# Mutating a minibinder against a Clostridial CtsR regulator

The target was a CtsR family transcriptional regulator from Clostridia, possibly one domain of it: MNSLSWEIEQYIKGQMEQAHSDVLEIQRSMLSQLFNCVPSQINYVLSTRFTPAQGYLVESRRGGGGFVRIVCLTFDGDEDLKQVLTETIGEEISQNEAEGLLESLLSQGYLEDRESLILKTMLKDRVIGGDKKSRDTLRANLLKHALSAICQ

The starting design was a 79-residue helical minibinder: MSPALERLRRAIEALLRAAETAPPEDFISFLLKLRVAIRKLERSPDGRTPEGQEVLAELRAAEDRVEELKERAVQREAQ

A model of the two together, with the target as the first chain:
Amino acid sequence: MNSLSWEIEQYIKGQMEQAHSDVLEIQRSMLSQLFNCVPSQINYVLSTRFTPAQGYLVESRRGGGGFVRIVCLTFDGDEDLKQVLTETIGEEISQNEAEGLLESLLSQGYLEDRESLILKTMLKDRVIGGDKKSRDTLRANLLKHALSAICQ
Amino acid sequence: MSPALERLRRAIEALLRAAETAPPEDFISFLLKLRVAIRKLERSPDGRTPEGQEVLAELRAAEDRVEELKERAVQREAQ
């Protein structure tokens, strides 16, 4: 059983995918009517499921009768992603940074749930051990190699 | 200006706004998105136009700003 928020999220993502478009414009009232919910539930989904960290920009349009515009910043080309990941992770990465990166990759479909869970678990400070510099250095190396293997 | 460049410019503005209040774990994702966008635009015909070059400069400036915000967030956690 899926929550109402999940259903609204999947509808929006599905509309963008079906249109092969990185932009969706839609009336908030239409979403409320379609899902038989109050507008505040739509706002909740937009603010929690469509964040810039997850690769989305949500804009309200003035004078548009309650229109919202959802823009998706997608990663294209696996080769570009691998190189940029290596450069962006660098020599050290904290547990919090690694978890944020994994969540972003998961939400955009570059990781499966099981892959994200395994990596989050294995890369925790208490699992790696050692002082902060040693942990962050090893974490960066492990993450770069794991993501390189997964994003082939 | 093409619609794709206009959308990218708006996305940069929104990303920077979000980064100003973002938790420390989000900054690496912002940097990733900006760097991917830079590489895509550099390869694209749009990137060869004067307008595209302006957007590339904005992307690079946004990358620098996000790095600055990341450094500030690290300092706040150290206190």
């Amino acid at each position: 059983m899926n929550s109402l928020s999940w259903e609204i999220e999947q509808y929006i993502k599905g509309q963008m995918e079906q249109a092969h478009s990185d932009v969706l414009e839609i009336q908030r009232s239409m979403l409320s009517q379609l899902f038989n919910c109050v507008p505040s539930q739509i706002n909740y989904v937009l603010s929690t499921r469509f964040t810039p960290a997850q690769g989305y920009l949500v804009e309200s349009r003035r004078g548009g009768g309650g229109f919202v515009r959802i823009v998706c910043l997608t990663f294209d080309g696996d080769e570009d992603l691998k190189q940029v990941l290596t450069e962006t992770i660098g020599e050290e990465i904290s547990q919090n940074e690694a978890e944020g990166l994994l969540e972003s990759l998961l939400s955009q479909g570059y990781l499966e749930d099981r892959e994200s869970l395994i990596l989050k678990t294995m890369l925790k400070d208490r699992v790696i051990g050692g002082d902060k510099k040693s942990r962050d250095t090893l974490r960066a190396n492990l993450l770069k190699h794991a993501l390189s293997a997964i994003c082939q | 200006m093409s619609p794709a460049l206009e959308r990218l410019r708006r996305a940069i503005e929104a990303l920077l706004r979000a980064a100003e209040t973002a938790p420390p774990e989000d900054f690496i994702s912002f940097l990733l998105k900006l760097r991917v966008a830079i590489r895509k635009l550099e390869r694209s015909p749009d990137g060869r136009t004067p307008e595209g070059q302006e957007v590339l400069a904005e992307l690079r400036a946004a990358e620098d700003r996000v790095e600055e915000l990341k450094e500030r967030a690290v300092q706040r956690e150290a206190q």

Binder helix 1 faced target strands around L57 and R69. Helix 2 crossed hydrophobic target residues, including F75, V84 and L101, bordered by acidic D76, D80 and E87, while helix 3 reached target E97. All structures and outcomes here were computed, and none was measured. Each candidate added mutations to the running best, initially the starting design, and was compared with it.

## R35H

Binder R35, on helix 2, lay against target V84 and hydrogen-bonded to T88. The mutation was predicted to be harmful and was dropped. No reliable binding pose emerged; histidine, shorter and mostly uncharged, may have lacked arginine's reach.

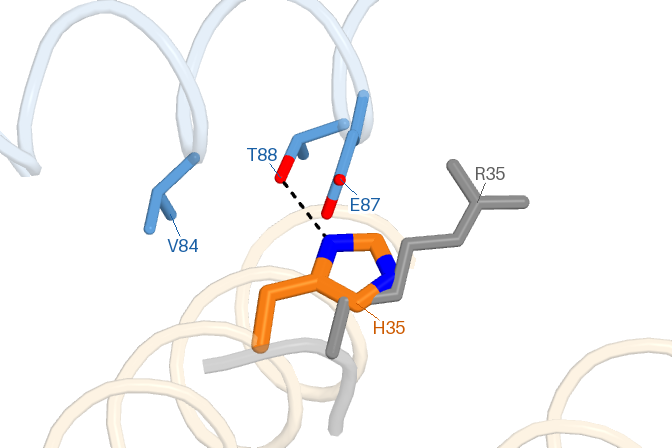
R35H near target V84, E87 and T88, with old side chains gray, new ones orange and target residues blue. Throughout, dashed lines are the polar contacts of just the one model drawn; the text counts only contacts that most of the models share.

## A18F/E25N

Binder A18, on helix 1, touched target P52, and E25, on helix 2, touched target N96. The pair was predicted to be harmless but no better, so the running best stayed. F18 met target L57 and V58 instead and N25 kept N96, apparently an even exchange.

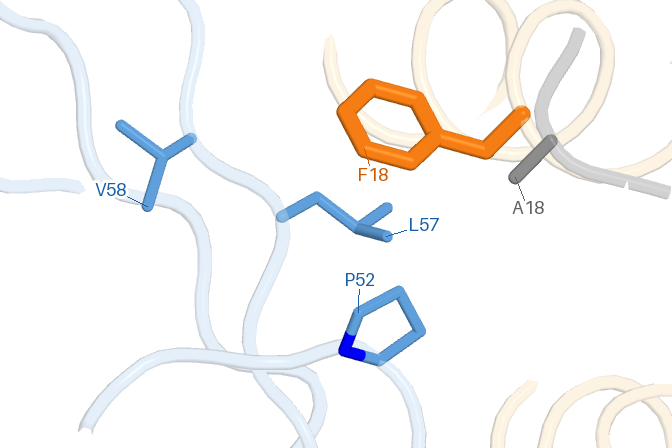
A18F near target P52, L57 and V58.

## L31A/K33I

On helix 2, binder L31 grazed target T88, while K33 contacted target G55 and F75 and hydrogen-bonded to S104. This candidate scored below the running best and was discarded. Its placement was uncertain. Losing lysine's polar tip may have mattered, but L31A could also have contributed.

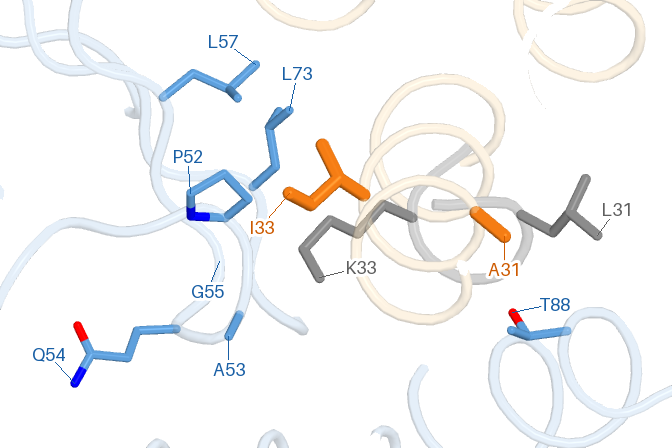
L31A/K33I near target P52, G55, L57 and T88.

## R39E

Binder R39, on helix 2, leaned on target Q83 and V84, hydrogen-bonded to Q83 and formed a salt bridge with E87. Reversing its charge was expected to hurt and was rejected. The complex could not be modelled with confidence, plausibly because glutamate faced an already acidic surface.

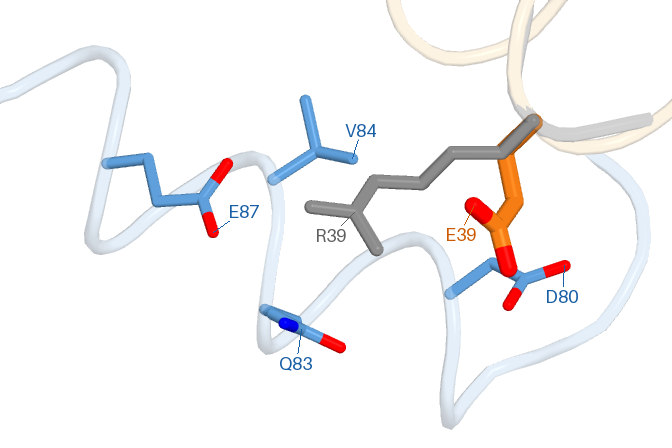
R39E laid onto the earlier design's pose, near target D80, Q83, V84 and E87.

## I28A/L31Q

Binder I28, on helix 2, nestled among target T88, I89, I93, E97 and L101; L31 only brushed T88. The pair scored far below the running best and was dropped. No dependable pose remained. Shrinking the well-surrounded isoleucine was the likelier cause, though neither mutation was tested alone.

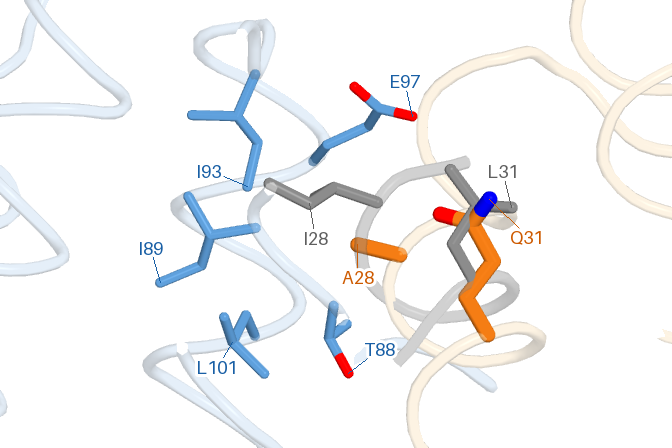
I28A/L31Q near target T88, I89, I93, E97 and L101.

## V36M/K70R

Binder V36, on helix 2, touched target F75 and V84, and K70, on helix 3, formed a salt bridge with target E97. The candidate was far superior by the score and became the running best. M36 contacted target D80, L81 and V84, while R70 kept the bridge. Methionine's longer, flexible chain may have filled the space better, but the credit belonged to the pair.

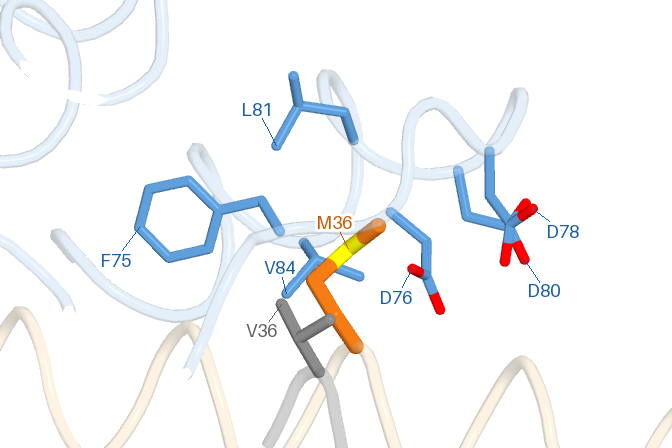
V36M near target F75, D80, L81 and V84.

## A14K/R70K

Binder A14, on helix 1, rested on target L57, and R70 paired with target E97. These mutations were predicted to be very harmful and were not kept. The pose became unreliable. Lysine probably suited the greasy L57 surface poorly, although the reversion at position 70 may have added to the loss.

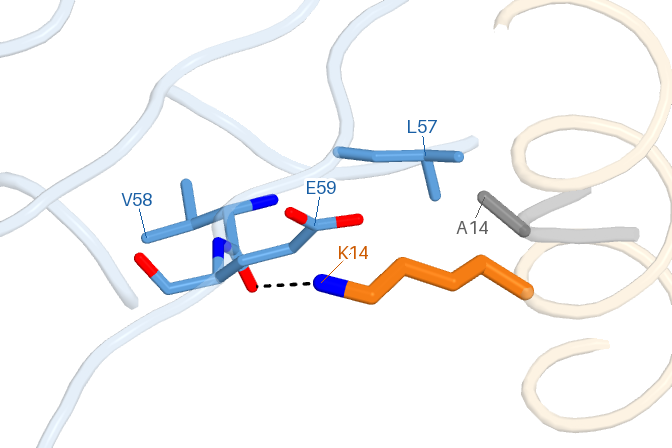
A14K near target L57, V58 and E59.

## L15I/R70K

Binder L15, on helix 1, contacted target L73, while R70 bridged to target E97. Inferior by the score, this candidate was set aside. I15 and K70 retained both interactions, so the contacts did not explain the drop.

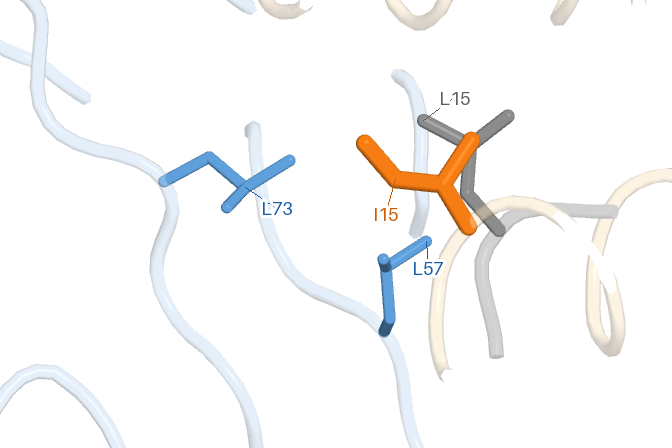
L15I near target L57 and L73.

## R10E/A14I

On helix 1, binder R10 sat near the likewise positive target R69, and A14 touched target L57. The pair scored far above the running best and replaced it. E10 formed a salt bridge with target R69, despite lying near target E25. I14 spread across target V23, L57, E59, R69 and V71. Charge pairing and fuller hydrophobic packing probably both contributed.

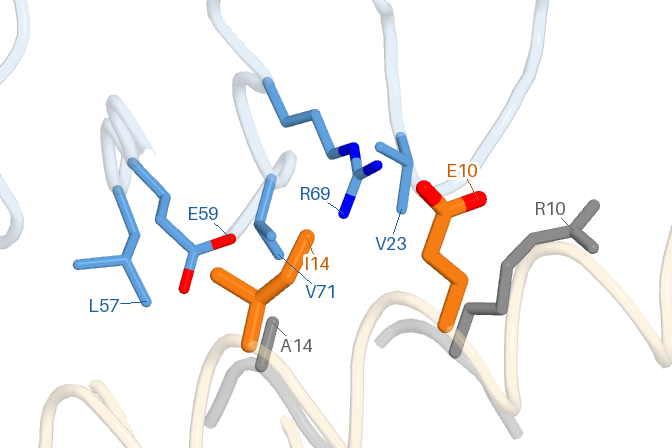
R10E/A14I near target V23, L57, E59, R69 and V71.

## I14E

Binder I14 covered the target strand patch around V23, L57 and V71. Glutamate there was expected to hurt greatly, so isoleucine stayed. E14 merely skimmed target L57, the pose shifted, and binder A11 lost target V71. As the lysine candidate had hinted, this patch seemed to disfavor charged side chains.

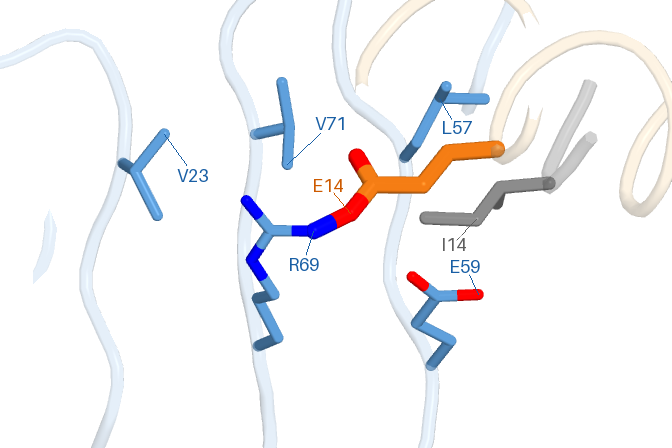
I14E near target V23, L57, E59, R69 and V71.

## S29F

Binder S29, on helix 2, touched target P52 and hydrogen-bonded to its backbone. The mutation was predicted to be helpful and joined the running best. F29 gave up that bond but contacted target P52, A53, G100, L101 and S104. The broad ring probably covered surface that serine had left open.

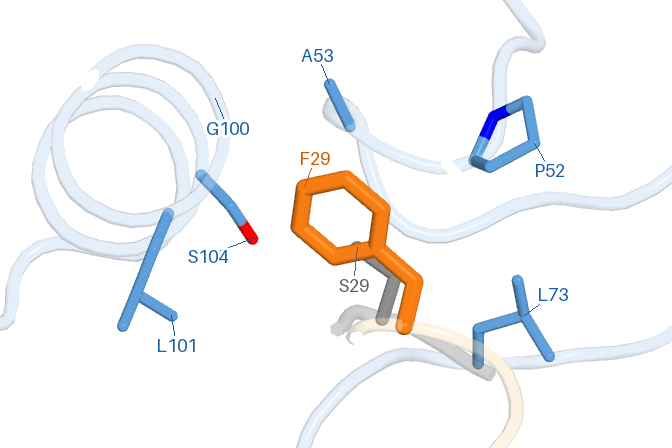
S29F near target P52, A53, G100, L101 and S104.

## A18L/E25Q

Binder A18 now touched target L57, and binder E25 touched target N96. The candidate was far inferior by the score and was discarded. L18 reached target L57, V58 and E59, and Q25 kept N96, but binder K40 lost its salt bridge to target D76. Bulk alone was an unlikely explanation, since phenylalanine at position 18 had been tolerated in an earlier design.

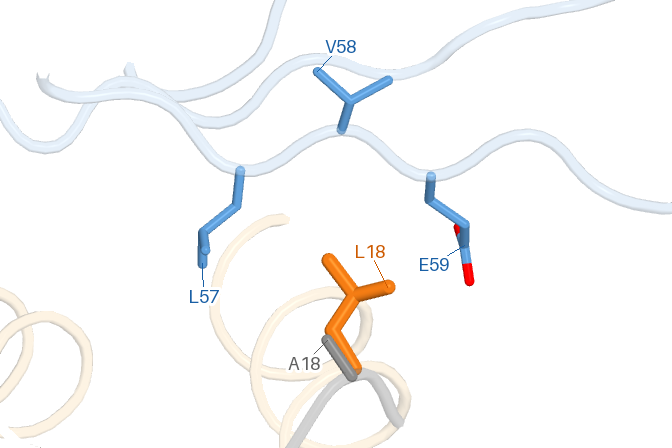
A18L near target L57, V58 and E59.

## D26V/L32M

On helix 2, binder D26 touched target P52, and L32 sat among target F75, V84, L85 and T88. Predicted to be very harmful, the pair was dropped. Both positions kept their partners, and M32 added target L101. However, helix 1 lost contacts with target V23, E59 and V71, suggesting that the binder sat less well overall.

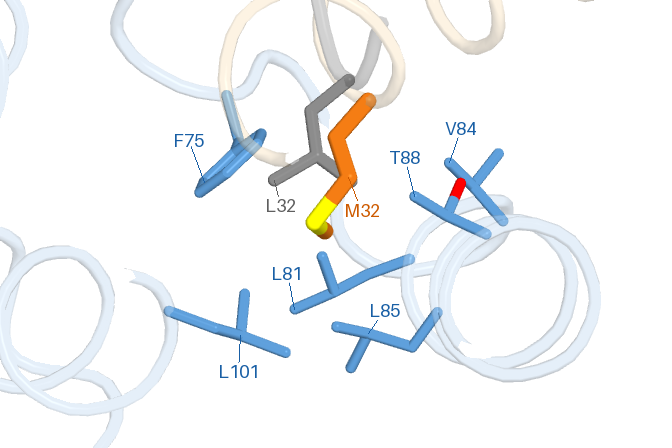
L32M near target F75, V84, L85, T88 and L101.

## E25S/F29R

Binder E25 touched target N96, while F29 spanned the target surface from P52 to L101 and S104. This candidate scored below the running best and was rejected. S25 only grazed target N96 and G100. R29 gained a hydrogen bond to the target P52 backbone and a salt bridge with E103, but lost L101. The polar gains perhaps failed to replace the ring's packing, though E25S may also have mattered.

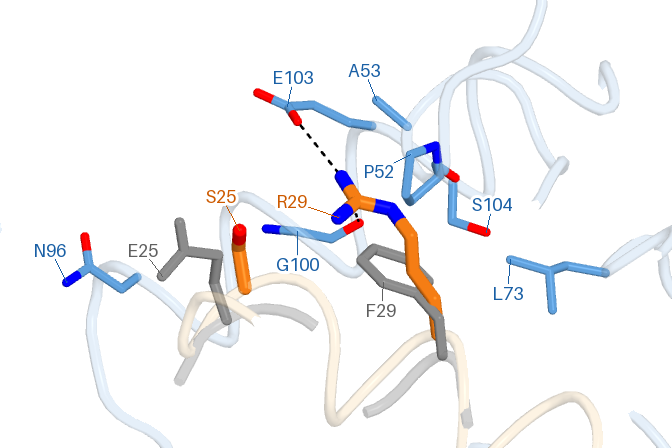
E25S/F29R near target P52, N96, G100, E103 and S104.

## F29I/R70V

Binder F29 covered target P52, A53, G100, L101 and S104; R70 bridged to target E97 and hydrogen-bonded to the T88 backbone. The mutations were expected to hurt badly and were not retained. I29 missed target L101 and S104, and V70 made no lasting contact. Both replacements were probably too short, and their shares could not be separated.

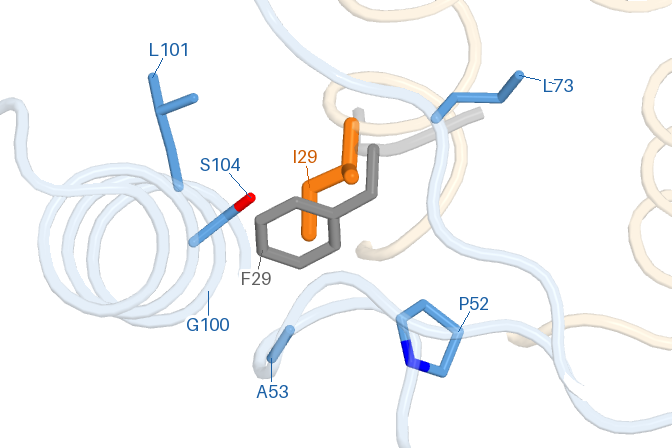
F29I near target P52, A53, G100, L101 and S104.

## R17W/L32A

Binder R17, on helix 1, formed a salt bridge with target E59 near positive R61 and R69. Binder L32 lay among target F75, V84, L85 and T88. The candidate scored far below the running best, which stood. W17 touched E59 without the charge pairing, and A32 kept only F75. Either the lost bridge or a hydrophobic gap could have been responsible.

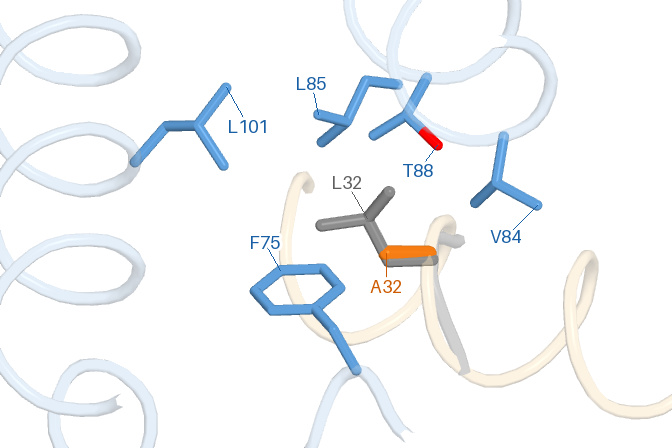
L32A near target F75, V84, L85, T88 and L101.

## The final design

The overall best carried R10E/A14I/S29F/V36M/K70R and scored far above the start, with a confidently predicted interface: MSPALERLREAIEILLRAAETAPPEDFIFFLLKLRMAIRKLERSPDGRTPEGQEVLAELRAAEDRVEELRERAVQREAQ

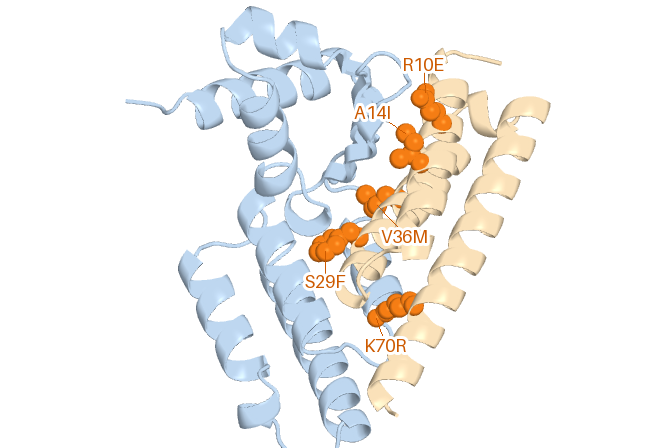
The final complex, with the target pale blue, the binder pale orange and side chains that differ from the start as orange spheres.

## What this target wants

The predictions favored a hydrophobic center on the binder: isoleucine at 14 against target V23, L57 and V71, and phenylalanine at 29 between target P52 and L101. Binder I28, L32 and M36 completed it along the target surface from L81 to L101, though these were only tested in paired mutations.

Around that center, the predictions favored long, complementary charged side chains: binder R35 and R39 near target E87 and, less certainly, R70 at target E97 and E10 at target R69. They argued against charge at binder position 14, an acid at 39, histidine at 35 and, tentatively, smaller side chains at 28, 29 or 32.